# Designing a minibinder for an ATP-binding cassette domain

The surface that this binder covers runs across helices, strands and loops, mixing aromatic and aliphatic side chains with polar groups and several arginines. It belongs to an ATP-binding cassette domain-containing protein from Actinomycetes, and a 94-residue minibinder meets it with its first and fourth helices.

Target sequence: MTVVSCENVMHIYHLEGNEVIALRGVDLQVEEGESVALLGPSGAGKSTLLWLLAGLLRPSAGGLRVLGRDVEKLGPGALTRLRAREIGIVLQNPARNVFAHATAAQNVANAQRIARSRRASRSRPVNELLGRVGLADLAGRPAGRLSGGEQQRLAVAIALAHRPKLLLADEPTSQLDRESADAVIDLLREAGAENGATVVVVTHDPAVGAAFDRGLTIRDGRVGTEARDGNEYLVVGRDGSVQLPPALQELLPPGTRARARALPDGVELRRVHEGEDG

Starting binder sequence: MKKKKLSKEEKNKILLKFVLKMMKEFFEDEGIDEEKKEKMLKAIYETLSKGDQKKFLDKIGEILGDDEDFDFAFLYHGAVSYYEQAVNIFEAQN

Modelled complex:
């Protein structure tokens, strides 16, 4: 079953008389139970895509379905219910994921209560969730007094508190030391394996991306490559375009012309050097 | 007019727009009564419009009960993250 379906998704920010095209036609399918990393540099549109999947924004154009719902057709109340019941979110800054003066236990309990107040809940015991993220001994500690790594582990527990079908993480390890980052990555992978959750992580770090089943690069608002099972593929866009990886751009620099030739089941691109047309 | 970098004032205006949009949805979704709604909007103009996010969140906590405050704080931080990404993309493209 497809949990995320993007069909030519575009998004434009309007910034005080300026327009910024963040997504230029994204096609993406994520199946139930998959774990996917969206890779790319800062400003490439990967976090914009994650926020669209979270239902915090509607796309400017294209078709976006999340958990079988057309996001662009949902009213504000329906979007809030989708987020509260079915989607867990982990933000980049650990402090932003927690209610600082509430205890670790209260943070998890609050997330469960919010989900239950809207509809029947699939709650887990708070102690079980805290134990899973290694915070059982810190249950009574105010979340603001936790380390950044502890706060991010708590963030995972909060995001899983209502047994979401979709777990979204925006640069969940970028502000953590290596050991803490590894622990958070392991928890995100376990959420997919143990809970049947579909996981989408945004990261700029290829090593983090390699920890997940699929890696997709996002560059200039488009999907460029896909990595799976140790293989890397170029993705041909809906408009027929491809994004050459930087390494291949050394062979075909931006702005140069190339000759294209059909092969039995492929295409050859050959650089035209200055003065070589003869 | 396109710019390579946004001024501090331009950035604050953009942030306020995103927060106000998020708040309108929060009001509809949570059934916030008109008295609380008015107090929360006033808090924006007294604190956040002047760049004081901590004071803004403190005032919101005084207006909302614990359950509503937790949900609002999460959505607010989401709006801030969204704003930061919009600015980053703009500055990277220009």
């Amino acid at each position: 079953m497809t949990v995320v379906s993007c069909e030519n998704v575009m998004h434009i920010y309007h910034l005080e008389g300026n327009e910024v095209i963040a997504l230029r036609g994204v096609d993406l399918q994520v199946e139930e139970g998959e774990s996917v990393a969206l890779l790319g540099p800062s400003g490439a549109g990967k976090s914009t895509l994650l926020w669209l999947l979270a239902g915090l924004l509607r796309p400017s154009a294209g078709g976006l379905r999340v958990l079988g719902r057309d996001v662009e057709k949902l009213g504000p109340g329906a979007l809030t219910r989708l987020r509260a019941r079915e989607i867990g979110i982990v933000l980049q800054n650990p402090a932003r994921n927690v209610f600082a003066h509430a205890t670790a236990a209260q943070n998890v309990a609050n997330a469960q209560r919010i989900a239950r107040s809207r509809r029947a809940s699939r709650s887990r015991p708070v102690n079980e969730l805290l134990g899973r993220v290694g915070l059982a001994d810190l249950a009574g500690r105010p979340a603001g007094r936790l380390s950044g790594g502890e706060q991010q582990r708590l963030a995972v527990a909060i995001a899983l508190a209502h047994r979401p079908k979709l777990l979204l993480a925006d640069e969940p390890t970028s502000q953590l030391d290596r050991e803490s980052a590894d622990a958070v990555i392991d928890l995100l992978r376990e959420a997919g394996a143990e809970n049947g959750a579909t996981v989408v992580v945004v990261t700029h770090d290829p090593a983090v991306g390699a920890a997940f089943d699929r890696g997709l690069t996002i560059r200039d608002g488009r999907v460029g490559t896909e990595a799976r099972d140790g293989n890397e593929y170029l993705v041909v866009g809906r408009d027929g375009s491809v994004q050459l990886p930087p390494a291949l751009q050394e062979l075909l620099p931006p702005g140069t012309r190339a000759r294209a030739r059909a092969l039995p089941d492929g295409v050859e691109l050959r650089r035209v050097h200055e003065g070589e047309d003869g | 007019m396109k710019k390579k970098k946004l001024s501090k004032e331009e950035k604050n205006k953009i942030l306020l727009k995103f927060v106000l949009k998020m708040m309108k949805e929060f009001f509809e979704d949570e059934g916030i009564d008109e008295e609380k709604k008015e107090k929360m909007l006033k808090a924006i103009y007294e604190t956040l419009s002047k760049g004081d996010q901590k004071k803004f969140l403190d005032k919101i906590g005084e207006i909302l009960g614990d359950d509503e405050d937790f949900d609002f704080a999460f959505l607010y931080h989401g709006a801030v993250s969204y704003y930061e990404q919009a600015v980053n993309i703009f500055e990277a493209q220009n």

All structures and binding effects described here are computed predictions, not measurements. Each trial alters the template, meaning the best design so far, and is compared with it. Substitutions are always in the binder.

1. What happens when E30→Q removes a negative charge from helix 1? Prediction: The variant is predicted to bind worse, so E30 stays. In the template, E30 forms a salt bridge with target R118, which a neutral amide cannot do. The variant cannot be placed reliably on the target, however, so blaming the loss of that bridge is only a guess.

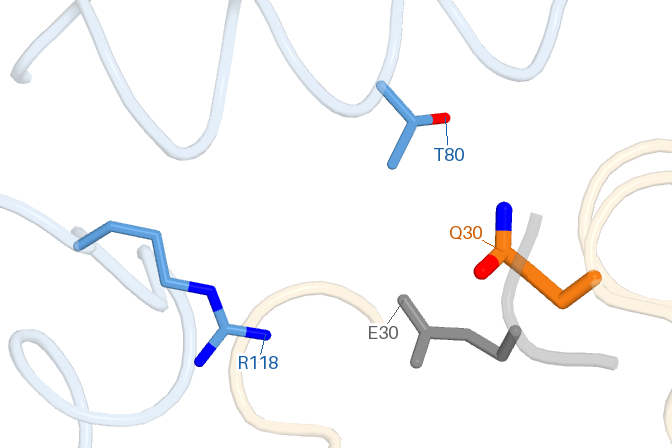
E30→Q with target T80 and R118, showing the old side chain in gray, the new one in orange and target residues in blue. Only one of the repeated predictions is pictured each time, with dashes for its possible hydrogen bonds; the discussion ignores those that don't recur across predictions.

2. Does lengthening an acidic side chain in helix 4, D67→E, matter? Prediction: Predicted affinity is about the same, and the template keeps D67. Either acid pairs with target R113, and glutamate also reaches target I114. Elsewhere, the bridge from binder E30 to target R118 disappears, with no evident net cost.

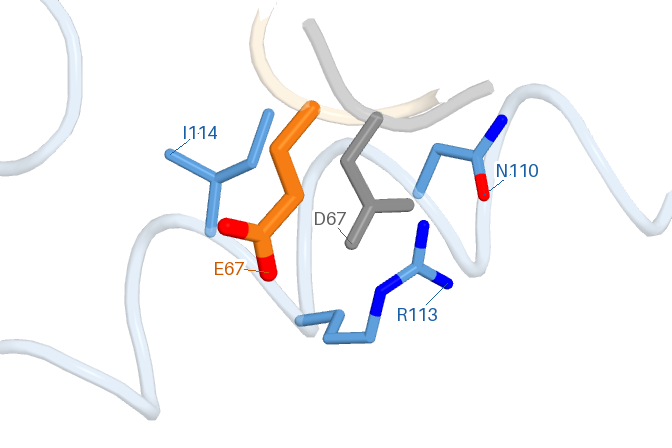
D67→E beside target N110, R113 and I114.

3. How does Q85→D, which trades an amide for a shorter acid in helix 4, fare? Prediction: It is computed to be favorable and enters the template. Q85 rests against target S47. D85 keeps that contact and adds hydrogen bonds to both the backbone and side chain of target T48, a plausible source of the gain because carboxylates are good acceptors. Binder F18 and H77 also gain contacts with target Y13 and L91, respectively, while binder E30 loses its salt bridge and binder Y82 its hydrogen bond to target H11.

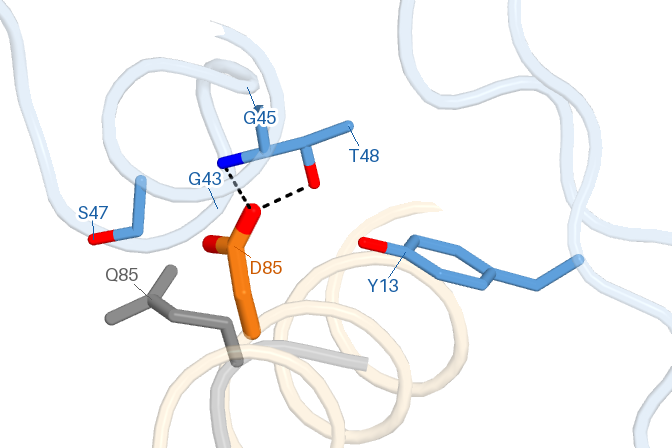
Q85→D among target Y13, G43, G45, S47 and T48.

4. What follows when Y82→I replaces a ring in helix 4 with a branched aliphatic group? Prediction: Predicted affinity increases, and I82 is carried forward. Tyrosine lies against target Y13, W51 and L57; isoleucine touches all three and L56 too. The compact side chain may fit this hydrophobic patch more comfortably. In helix 1, binder K13 and I14 also pick up contacts with target E16.

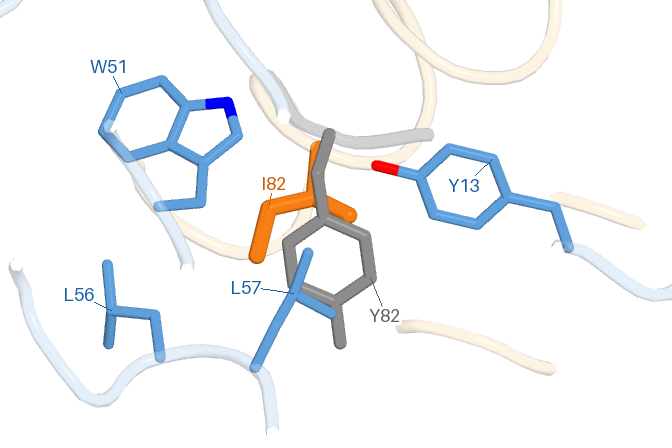
Y82→I with target Y13, W51, L56 and L57.

5. What does trimming an acid in helix 4 to a methyl group, D71→A, do? Prediction: Computed binding is essentially unchanged, and D71 remains. Both residues only graze target I114, so the carboxylate appears to have little interaction to lose.

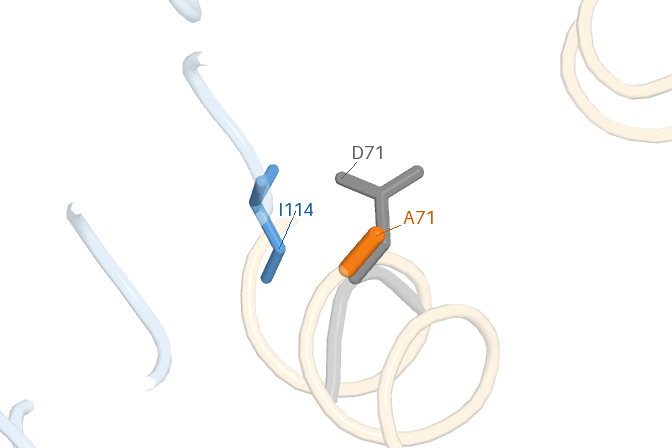
D71→A near target I114.

6. Does a small hydroxyl side chain in helix 4, D69→S, make a difference? Prediction: The substitution is computed to be neutral and is not kept. Serine sits against target F99 just as aspartate does, suggesting that this contact needs no charge. Binder D71 comes into firmer contact with target I114, without apparent benefit.

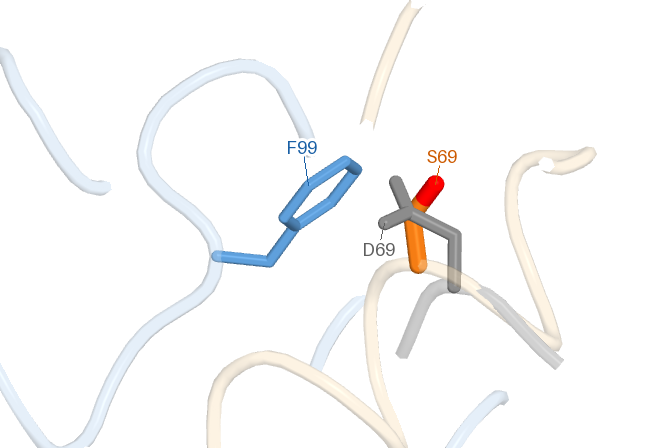
D69→S next to target F99.

7. What comes of adding a methyl group to helix 4 with G78→A? Prediction: The design is predicted to bind better and becomes the template. Glycine makes only glancing contact with target L56 and L91, whereas alanine settles against L56. The methyl may fill a small gap, and alanine also generally favors a helix more than glycine does. Nearby, binder D71 and F74 gain contacts with target I114 and L91, respectively, while binder I82 gives up target L56.

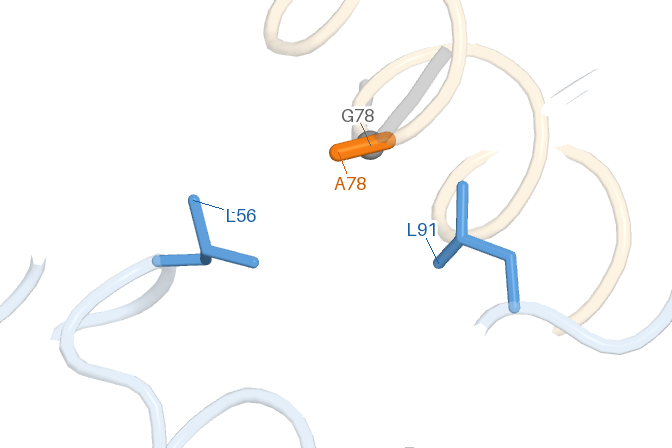
G78→A with target L56 and L91.

8. How does the interface respond to a shorter acid in helix 1, E10→D? Prediction: Predicted affinity holds about level, and E10 stays. Glutamate scarcely reaches target E16, while aspartate puts its negative charge close to that acid. Repulsion might be expected, and the contacts do not explain why no penalty appears.

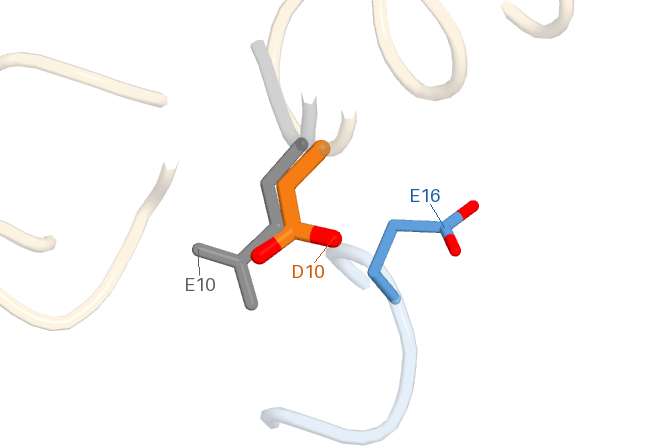
E10→D near target E16.

9. What if V87→K puts a long, positive side chain on helix 4? Prediction: The substitution is computed to be unfavorable, and the template retains V87. Both residues merely brush target L15, so the cause may lie elsewhere. In helix 1, binder K13 and I14 lose contacts with target E16 and L15, and binder K17 loses its salt bridge to E16. Binder F26, D29 and E30 gain contacts with target L56, R58 and T80, respectively, but these apparently do not compensate.

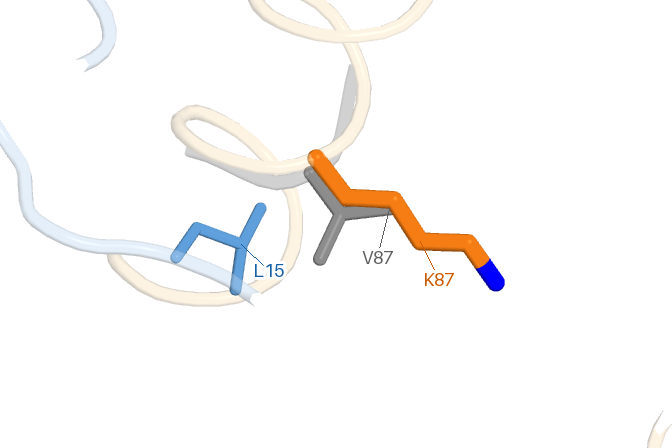
V87→K beside target L15.

10. What is the effect of D85→N, which keeps the shape but drops the charge? Prediction: The variant is predicted to bind about as well, and D85 stays. In the current template, aspartate touches target S47 and hydrogen bonds to target Y13 and to the side chain and backbone of T48. Asparagine keeps only the bond to the T48 side chain, while binder V80 gains contact with target R96. A short polar group that bonds to T48 may therefore matter more than charge.

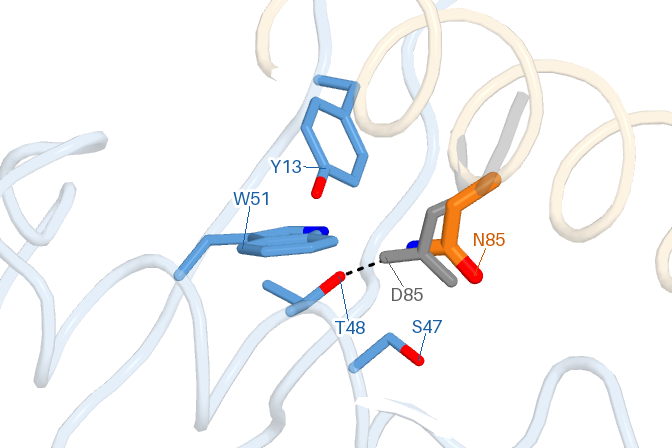
D85→N among target Y13, S47, T48 and W51.

11. How does F90→P, near the end of helix 4, turn out? Prediction: Predicted affinity decreases sharply, and F90 is retained. Phenylalanine covers target L15, N18 and V20, whereas proline finds no lasting contact. The binder shifts: its Q93 loses a hydrogen bond to the backbone of target I21 and its F70 leaves target N110, although its E91 gains a salt bridge with target R24. Both the missing ring and proline's tendency to disrupt helices probably contribute.

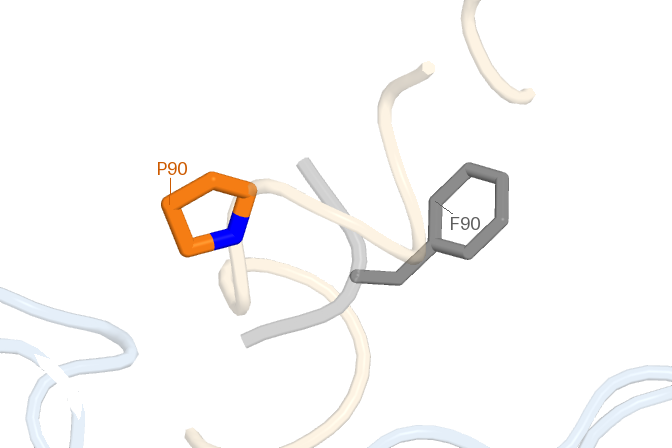
F90→P, with the old binder superimposed on the new pose.

12. What happens when I82→F brings a ring back to this position, without tyrosine's hydroxyl? Prediction: The variant is predicted to bind far worse, so I82 stays. Isoleucine contacts target Y13, W51 and L57; phenylalanine keeps the last two but exchanges Y13 for L56. That exchange hardly explains so large an effect. Since tyrosine also does worse than isoleucine despite touching Y13, the site seems to prefer a compact, branched shape to a ring.

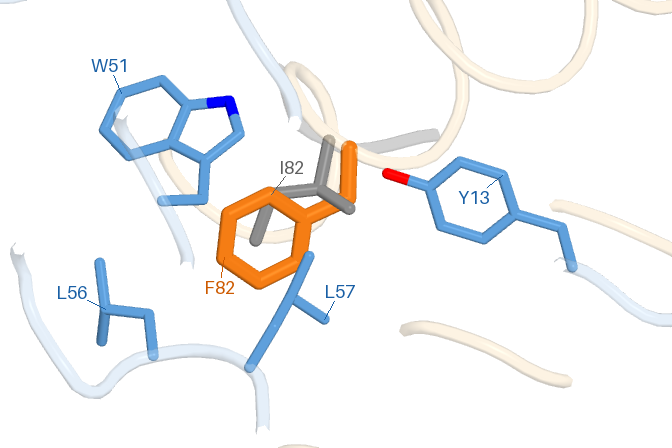
I82→F with target Y13, W51, L56 and L57.

13. Does swapping an acid in helix 4 for a hydrophobic residue, E84→I, change anything? Prediction: Computed binding is much the same, and E84 remains. Glutamate forms a salt bridge with target R96, which isoleucine only skims. The bridge may be worth little overall, as is common when charged groups can interact with water instead.

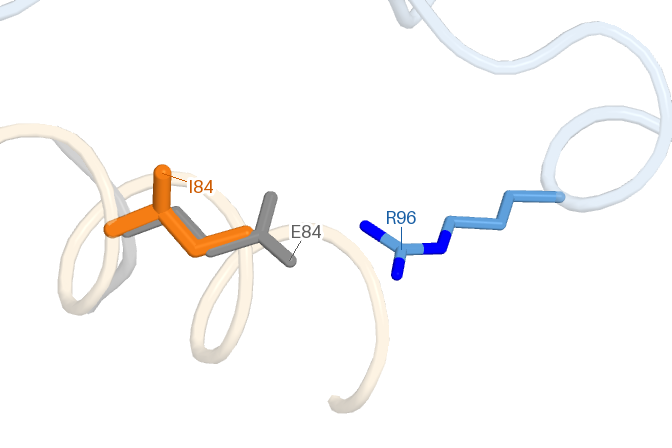
E84→I near target R96.

14. What does an aromatic side chain do in D69→Y? Prediction: Predicted affinity shows no clear change, and the template keeps D69. Tyrosine lies against target F99, as aspartate and serine do. The larger side chain finds no additional partner, and the position appears tolerant of very different chemistry.

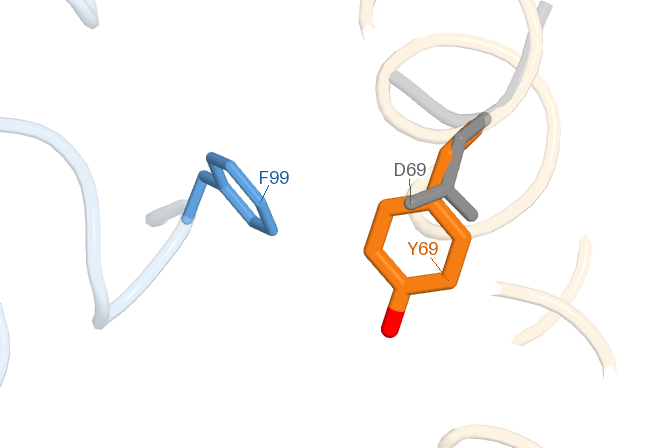
D69→Y next to target F99.

15. How does a more flexible hydrophobic residue in helix 4, L75→M, compare? Prediction: It is computed to be about neutral, and L75 stays. Leucine is only just within reach of target L56 and R83, while methionine presses against both. The cost of ordering a flexible side chain may offset the added contact.

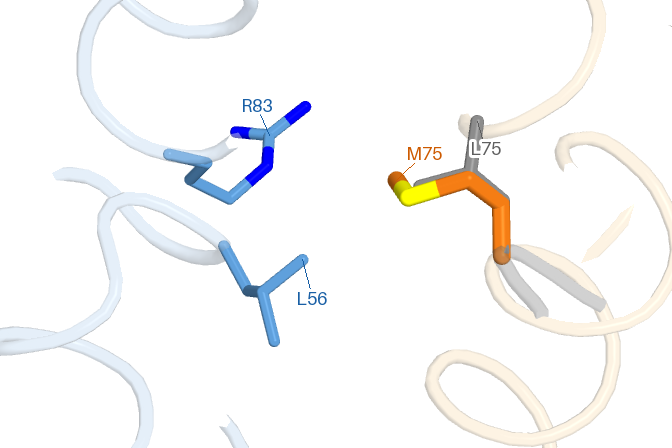
L75→M with target L56 and R83.

16. What results from making D69→F, F70→Y, D71→H and S81→A together in helix 4? Prediction: The combination is predicted to bind better, and all four are kept. F69 maintains the contact with target F99. Y70 also stays on F99, but trades target N110 for I114. H71 meets target T80 where aspartate meets I114. A81 still touches target W51, but lacks serine's hydrogen bond to target R96. Binder F74 also moves from target L91 to L56. Better overall packing may explain the gain, but no single substitution can be credited.

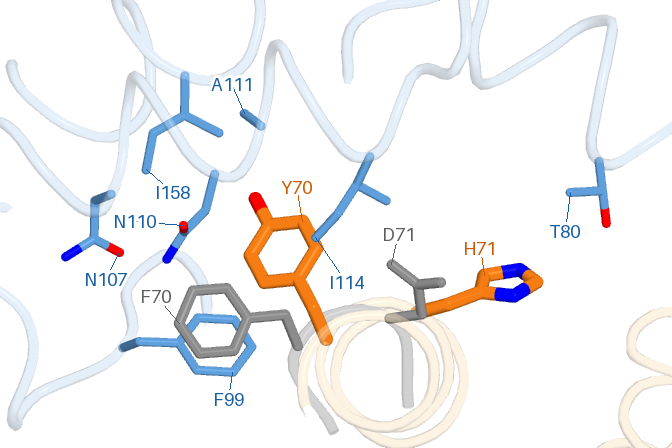
F70→Y and D71→H with surrounding target residues, including T80, F99, N110 and I114.

The best design is the one from trial 16, which is predicted to bind far better than the start and has a confidently modelled interface. It carries D69→F, F70→Y, D71→H, G78→A, S81→A, Y82→I and Q85→D.

Final binder sequence: MKKKKLSKEEKNKILLKFVLKMMKEFFEDEGIDEEKKEKMLKAIYETLSKGDQKKFLDKIGEILGDDEFYHFAFLYHAAVAIYEDAVNIFEAQN

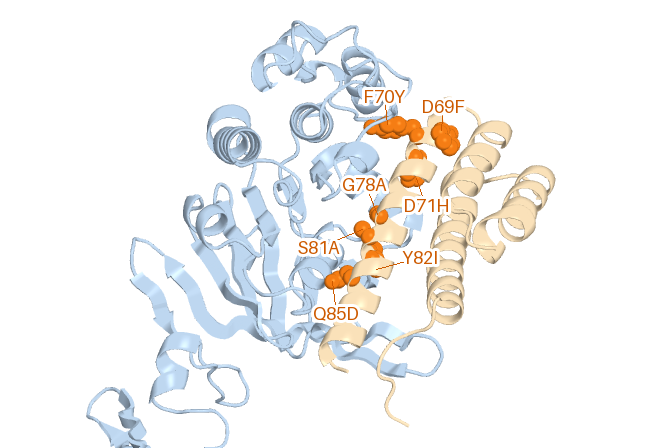
The whole final complex, with the target in pale blue, the binder in pale orange and side chains that differ from the start as orange spheres.

Against this target, the predictions favor compact side chains along the middle of helix 4: alanine at binder position 78 against target L56, isoleucine at 82 against target Y13, W51 and L57, and a short polar residue at 85, aspartate or asparagine, bonded to target T48. They also favor keeping binder F90 over target L15, N18 and V20. Binder F69, Y70, H71 and A81 are supported only as a group.

Helix 1 supplies a second set of contacts, with binder K13, I14, K17 and F18 around target Y13, L15 and E16, and binder E25, E28 and D29 around target P76 and T80. The individual substitutions tried at binder positions 10, 67, 69, 71, 75 and 84 make little predicted difference, even when they add a contact or remove a salt bridge. The predictions argue most strongly against proline at 90 and phenylalanine at 82, and also against tyrosine at 82, glutamine at 85, glycine at 78, lysine at 87 and, with less structural certainty, glutamine at 30.